Target, Drosophila acylphosphatase: MSSQIKKSKTTTKKLVKSSPKAQLPKAAAQNQIFSCQFEVFGHVQGVFFRKHTQKKAIELGITGWCMNTTQGTVQGMLEGSLDQMTDMKYWLQHKGSPRSVIEKAVFSENEPLPINNFKMFSIRR

Starting binder, a nanobody (VHH): QLQLVESGGGLVQAGGSMRLSCAASRNISRYNLGWHRQAPGKQRELVAKIMLSFTYYADSVKGRFTISRDNTKNTVYLQMNSLKVEDTAVYYCAAKDWITFETYWGQGTQVTVSS

This is the structural model for those sequences.
């Protein structure tokens, strides 16, 4: 079965159930936080990739971390909303730092979190 | 705290095969997993590592050893083929928590390759 559509605005087709939507606090339902592991392959070390990753993460409101591995990759963790994750994953897949060459980026499934594990996005060794 | 228990070691003839297993006491999906080994009088060295779905091997074992994981069984495996006498070592399972960065080690299992 395909994924559920974006959000509440597609409430139309085929629904035989109605639910009392007005009972949920709207703020509590809007910003579910998720976590995701990532690893980026290519020419991504020695080109300020981690610094630019941190800058982009802060810009998007993503917390987590990244580090260079001994295998020549950059790995890390992202925490944020689905919208923030979509934008951050796109950047990691297709943009990167100016001198980097991204061959591929791999991501774990998004896992819901009740609360962030990290307060900021840090570069780790 | 995560506990790791290796099994499957023992005595094997050169050219033979052996499969090591590492059972974890809880879900392993949040850990980077690997196998290390330590031969007598030598420092512990990385043999193989699995990160997400990607694997890395020491040059000395490429093409002969295969690391794999089964998250449903919380188990990591090392298939060792075409064994050589220089593969003789205590083999340790390792897991690194990517939230806390803590590394957990098993007790080790002896692999002895006789000529």
């Amino acid at each position: 079965m395909s994924s559920q559509i974006k959000k509440s605005k597609t409430t139309t087709k085929k629904l035989v159930k109605s639910s009392p939507k007005a009972q949920l606090p709207k703020a509590a339902a809007q910003n579910q936080i998720f976590s995701c592991q990532f690893e980026v392959f290519g020419h991504v070390q020695g080109v300020f990739f981690r610094k630019h990753t941190q800058k982009k993460a802060i810009e998007l409101g993503i917390t987590g971390w990244c580090m260079n591995t001994t295998q020549g990759t950059v790995q890390g963790m992202l925490e944020g909303s689905l919208d923030q994750m979509t934008d951050m994953k796109y950047w990691l897949q297709h943009k990167g730092s100016p001198r980097s060459v991204i061959e591929k980026a791999v991501f774990s499934e998004n896992e819901p979190l009740p609360i962030n594990n990290f307060k900021m996005f840090s570069i780790r060794r | 705290q995560l506990q790791l228990v290796e099994s499957g070691g023992g005595l094997v003839q050169a050219g033979g095969s052996m499969r090591l297993s590492c059972a974890a006491s809880r879900n392993i999906s949040r850990y980077n997993l690997g196998w290390h080994r330590q031969a007598p009088g030598k420092q512990r060295e990385l043999v193989a590592k699995i990160m997400l779905s990607f694997t890395y091997y020491a040059d000395s074992v490429k093409g002969r050893f295969t690391i794999s994981r089964d998250n449903t069984k919380n188990t990591v495996y090392l298939q060792m083929n075409s064994l050589k006498v220089e593969d003789t070592a205590v083999y340790y399972c390792a897991a690194k928590d990517w939230i806390t960065f803590e590394t957990y080690w098993g007790q080790g299992t002896q692999v002895t390759v006789s000529s």

The site lies across the target's β-strands and nearby loops. It mixes hydrophobic side chains, including Phe41, Trp65, Met77, Val106 and Phe118, with polar ones such as Gln37, Glu39, Gln75 and Arg124. All structures and binding effects here are computed, not measured.

Each mutant is made from the running best, initially the starting binder, and compared with it. Substitutions are always in the binder, and numbering is sequential along each chain rather than by an antibody scheme.

Is complex formation favoured or disfavoured by Ser29 to Thr with Tyr56 to Phe? Ser29 in CDR1 grazes target Gln37, while Tyr56 in CDR2 hydrogen-bonds to target Glu39 and rests against Gln71.

Prediction: Neither; formation is about the same, and the starting binder stays. Thr29 still grazes Gln37, and Phe56 keeps the Gln71 contact but lacks the hydroxyl that reaches Glu39. That bond appears to matter little.

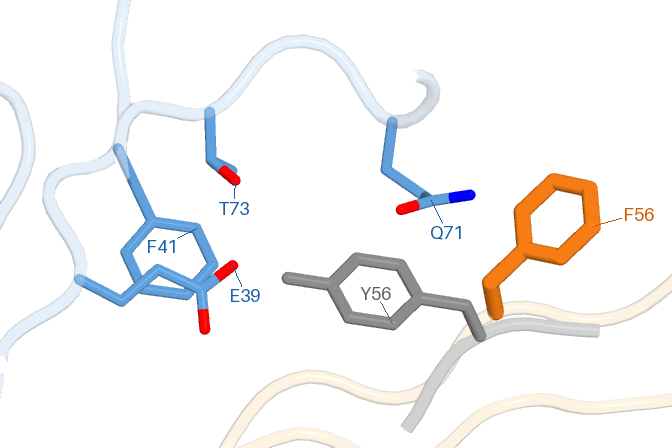
Tyr56 to Phe, with the old side chain in gray, the new one in orange, and target Glu39, Phe41, Gln71 and Thr73 in blue. Each close-up shows one of several predicted models, with close polar atoms joined by dashes; the text follows the consensus of the predictions, so the two can differ.

Ile99 in CDR3 sits against target Met77, Asn117 and Phe118. After Ile99 to His, does binding go down?

Prediction: Yes, sharply, and the substitution is dropped. The mutant cannot be placed reliably on the target, so its contacts are unknown. A polar imidazole plausibly suits this largely greasy patch less well than a branched hydrocarbon does.

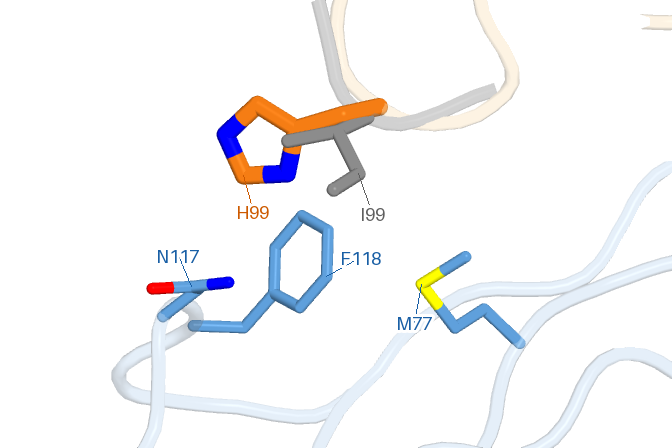
Ile99 to His, with target Met77, Asn117 and Phe118.

Met51 in CDR2 leans on target Gln75. Where does the Met51 to Ser mutant stand relative to the running best?

Prediction: Ahead, and it becomes the running best. Ser51 hydrogen-bonds to target Glu39. A small hydroxyl group may fit these polar surroundings better than a long thioether.

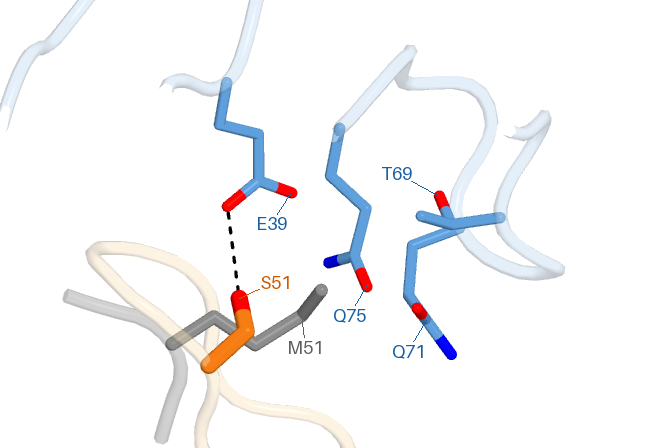
Met51 to Ser, with target Glu39, Thr69, Gln71 and Gln75.

Do Trp98 to Tyr and Phe101 to Glu, both in CDR3, favour or disfavour the complex? Trp98 lies against target Gln37, Trp65, Gln75 and Gly76, with a backbone hydrogen bond to Trp65. Phe101 touches target Trp65 and Arg124.

Prediction: They strongly disfavour it, and neither is kept. No trustworthy bound arrangement emerges. Shrinking one aromatic side chain and replacing another with a carboxylate probably removes important packing, though the blame cannot be divided.

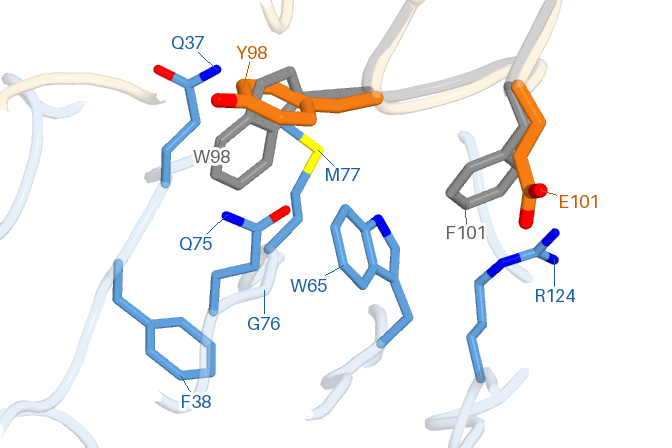
Trp98 to Tyr and Phe101 to Glu, laid onto the earlier design's pose, with target residues including Gln37, Trp65, Met77 and Arg124.

In CDR2, Leu52 contacts target Gln37, Phe38, Val106, Phe107 and Ser108, and Phe54 contacts target Phe41 and Gln71. Does binding fall after Leu52 to Phe with Phe54 to Thr?

Prediction: No, it rises, and both substitutions join Ser51 in the running best. Phe52 keeps the leucine's partners and adds target Glu39. Thr54 still touches Phe41 and hydrogen-bonds to Glu39, while binder Ser51 loses its own bond to that residue. Broader coverage of the strands, the new hydroxyl or both could account for the gain.

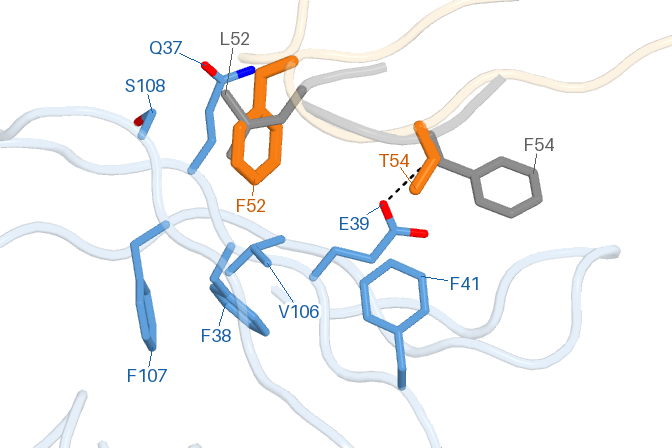
Leu52 to Phe and Phe54 to Thr, with the old binder laid onto the new pose, beside target residues including Gln37, Glu39, Phe41 and Val106.

How does a mutant with Lys96 to Glu and Ile99 to Arg compare with the running best? Lys96 in CDR3 has no lasting contact with the target, whereas Ile99 meets target Met77, Asn117 and Phe118.

Prediction: It falls far behind and is set aside. Glu96 likewise finds no steady partner, and Arg99 only brushes Asn117 and Phe118. Lost hydrophobic packing is a likely cause, but the charge reversal at 96 may contribute.

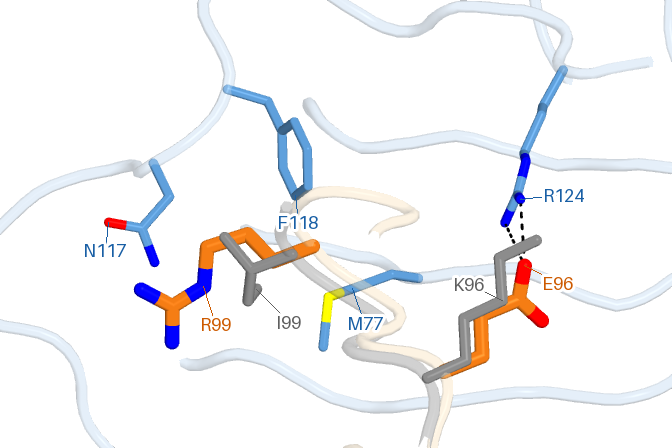
Ile99 to Arg and Lys96 to Glu, with target Met77, Asn117, Phe118 and Arg124.

Is complex formation helped or hindered by Ser53 to Ala with Ile99 to Arg? Ser53 in CDR2 hydrogen-bonds to target Glu39 and touches Val106, and Ile99 covers target Met77, Asn117 and Phe118.

Prediction: Hindered, so the running best stands. Ala53 retains Val106 but loses the hydrogen bond, and Arg99 reaches Met77 and Phe118 but not Asn117. This pair alone cannot show which change is responsible.

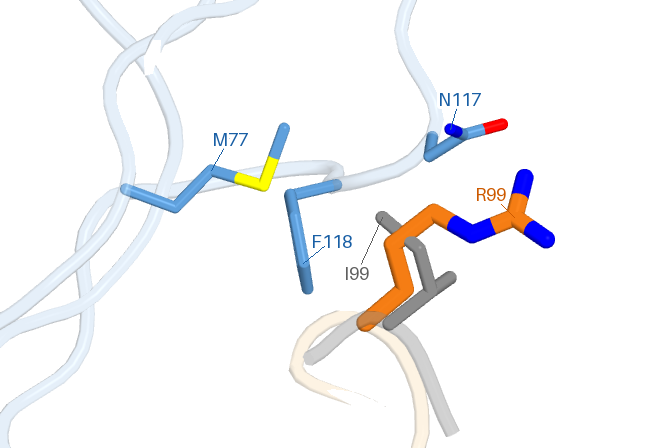
Ile99 to Arg, with target Met77, Asn117 and Phe118.

Binder Phe52 spans target Gln37, Phe38, Glu39, Val106, Phe107 and Ser108. After Phe52 to Met, does binding weaken?

Prediction: Yes, and Phe52 stays. Met52 loses Glu39 and Phe107, and binder Ser53 no longer bonds to Glu39. Elsewhere in the binder, Ser29 gains a backbone hydrogen bond to Gln37, Ser51 bonds to Glu39, and Thr54 settles against Glu39. These gains apparently cannot make up for a broad, rigid ring.

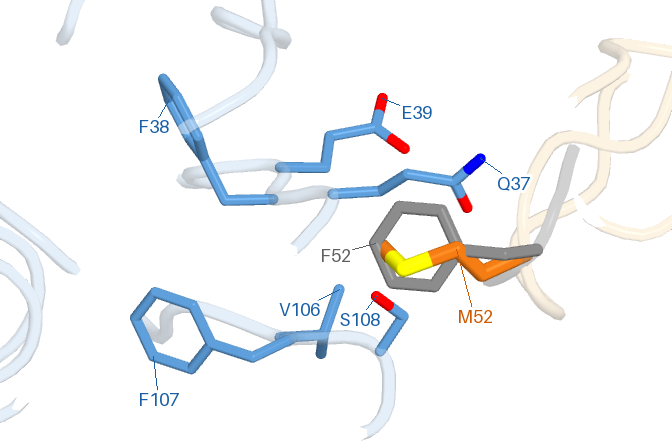
Phe52 to Met, with target Gln37, Phe38, Glu39, Val106, Phe107 and Ser108.

Where does Thr55 to His with Ile99 to Arg place the binder? Thr55 in CDR2 makes no consistent target contact, and Ile99 rests on target Met77, Asn117 and Phe118.

Prediction: Far behind the running best, and neither is carried forward. His55 has no stable partner either, and Arg99 touches Met77 and Phe118 without Asn117. Suspicion falls on the arginine, which has now fared badly with different companions.

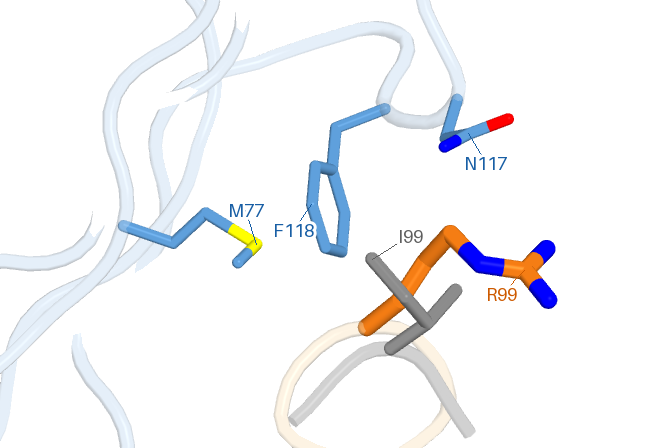
Ile99 to Arg, beside target Met77, Asn117 and Phe118.

Is the complex favoured or disfavoured by Phe52 to Leu with Phe101 to Pro? Phe52 covers target residues 37–39 and 106–108, and Phe101 lies against target Trp65 and Arg124.

Prediction: Strongly disfavoured, and the mutant is discarded. Leu52 holds only target Gln37, Phe38 and Val106, and Pro101 makes no lasting contact. Binder Ile99 gains a backbone hydrogen bond to Arg124, while binder Ser53 loses its bond to target Glu39. Both missing rings may matter, and proline may also distort CDR3.

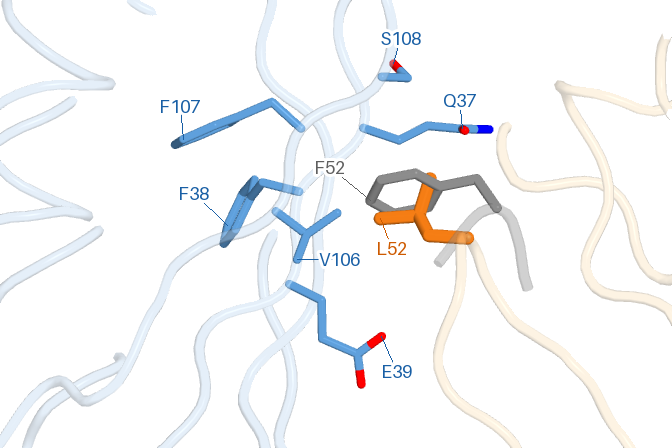
Phe52 to Leu, with target Gln37, Phe38, Glu39, Val106, Phe107 and Ser108.

Does binding drop after Phe52 to Met with Phe101 to Glu? These replace the same rings, one over target residues 37–39 and 106–108, the other against target Trp65 and Arg124.

Prediction: Yes, steeply, and the running best is unchanged. The mutant's position on the target is too uncertain to assign contacts. Since Met52 alone costs less, Glu101 probably adds to the damage, even though a positive target arginine is nearby.

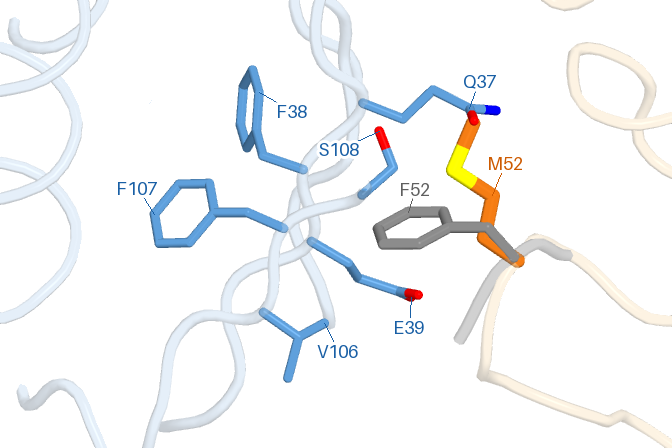
Phe52 to Met, laid onto the earlier design's pose, with target residues 37–39 and 106–108.

Arg30 in CDR1 only skims target Gln37, while Phe52 lies across target residues 37–39 and 106–108. Where does a mutant with Arg30 to Asn and Phe52 to Leu stand?

Prediction: Behind the running best, so it is not kept. Asn30 and the backbone of binder Ser29 form hydrogen bonds to Gln37, but Leu52 misses target Glu39, and binder Ser53 loses its bond there. As with Met52, new polar contacts seem not to replace the ring, although removing Arg30 could carry its own cost.

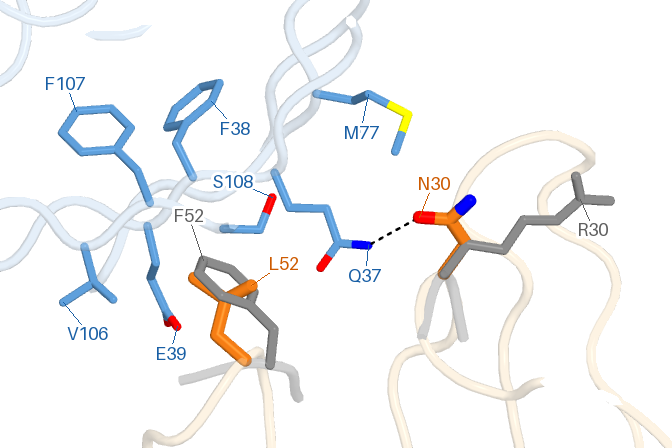
Phe52 to Leu and Arg30 to Asn, with target residues including Gln37, Glu39, Met77 and Val106.

Does Ile99 to Arg on its own favour or disfavour the complex? The isoleucine's partners are still target Met77, Asn117 and Phe118.

Prediction: It strongly disfavours it, and Ile99 stays. Arg99 touches Met77 and Phe118 but loses Asn117, and a long, charged side chain is probably costly against this nonpolar surface. This substitution is enough to account for the earlier losses in which it appears. The contacts do not explain why the loss is milder alongside Ala53.

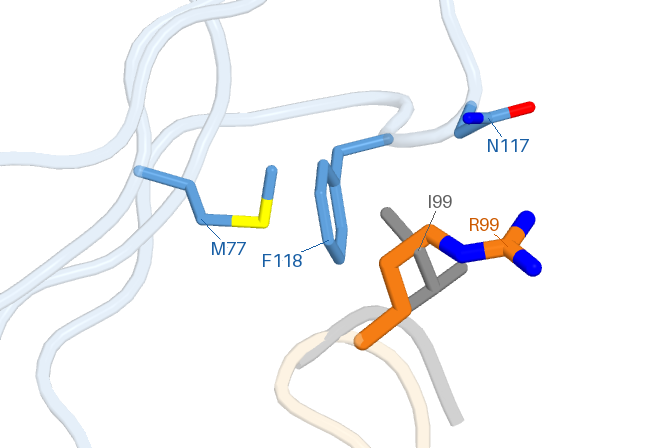
Ile99 to Arg, near target Met77, Asn117 and Phe118.

Binder Phe101 nestles against target Trp65 and Arg124. After Phe101 to Tyr, does binding go down?

Prediction: Yes, by a wide margin, and Phe101 is retained. Tyr101 keeps Arg124 but trades Trp65 for target Met67. Binder Trp98 and Ile99 gain backbone hydrogen bonds to Arg124, and binder Ser53 loses its bond to target Glu39. The added hydroxyl seems to move the ring off Trp65, suggesting that being aromatic is not enough here.

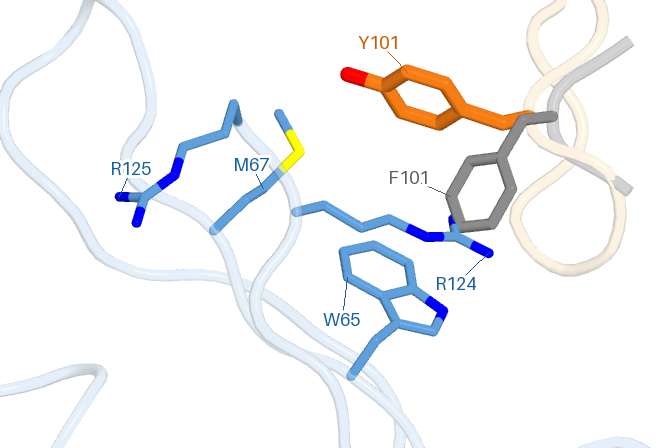
Phe101 to Tyr, with target Trp65, Met67, Arg124 and Arg125.

How does Asn32 to Asp with Thr55 to His compare with the running best? Asn32 in CDR1 now makes only glancing contact with target Gln75, and Thr55 has no steady partner on the target.

Prediction: It comes out ahead and becomes the running best. Neither new residue contacts the target consistently. However, binder Arg30 now hydrogen-bonds to target Ser35 and lies against Gln37 and Met77. Binder Thr54 loses its bond to target Glu39, and binder Tyr56 leaves target Gln71. The benefit may be indirect, through a repositioned CDR1, and cannot be assigned to either substitution alone.

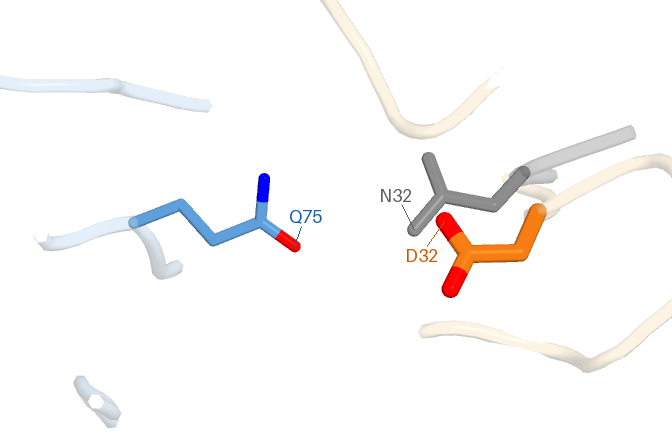
Asn32 to Asp, with target Gln75.

Is complex formation favoured or disfavoured by Ile99 to Thr with Phe101 to Arg? Ile99 now touches target Asn117 and Phe118, and Phe101 touches target Trp65, Phe118 and Arg124.

Prediction: Disfavoured, and neither is adopted. Thr99 keeps the isoleucine's partners and adds a backbone hydrogen bond to Arg124. Arg101 loses Trp65 and Phe118 and sits against Arg124, bringing like charges together. Lost aromatic packing and repulsion are plausible causes, though Thr99 may share the blame.

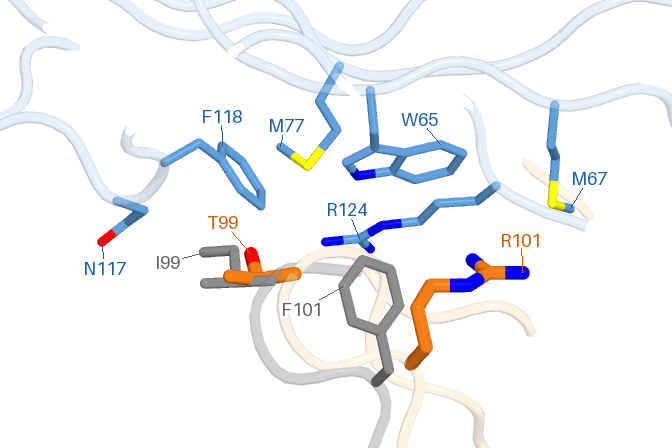
Phe101 to Arg and Ile99 to Thr, with target residues including Trp65, Asn117, Phe118 and Arg124.

The best design overall carries Asn32 to Asp, Met51 to Ser, Leu52 to Phe, Phe54 to Thr and Thr55 to His. It is predicted to bind far better than the starting nanobody, and its interface is modelled with confidence.

Its sequence: QLQLVESGGGLVQAGGSMRLSCAASRNISRYDLGWHRQAPGKQRELVAKISFSTHYYADSVKGRFTISRDNTKNTVYLQMNSLKVEDTAVYYCAAKDWITFETYWGQGTQVTVSS

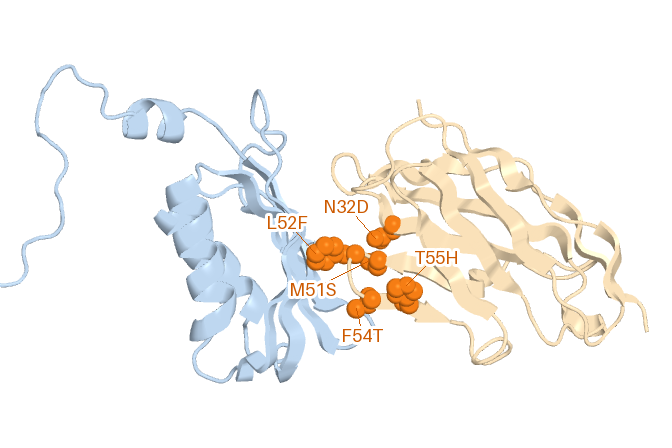
The whole final complex, with the target in pale blue, the binder in pale orange and the side chains that differ from the start as orange spheres.

Against this target, the predictions favour hydrophobic anchors in CDR3 and CDR2. In CDR3, they favour Trp98 over target Gln37, Trp65, Gln75, Gly76 and Met77, a branched nonpolar Ile99 against target Asn117 and Phe118, and Phe101 against target Trp65, Phe118 and Arg124. The case for Trp98 rests on its contacts and a paired substitution. In CDR2, they favour Phe52, whose ring bridges target residues 37–39 and 106–108 more fully than leucine or methionine does.

Around these anchors, the favoured design has small hydroxyl side chains: Ser51 bonds to target Gln75, Ser53 bonds to target Glu39, and Thr54 rests on target Phe41. With Asp32 and His55 in place, binder Arg30 hydrogen-bonds to target Ser35 and forms a salt bridge with target Glu111.

The predictions argue against arginine or histidine at binder position 99, against giving up the ring at 52, and against replacing Phe101, even with tyrosine. They favour keeping this packing over trading it for extra hydrogen bonds.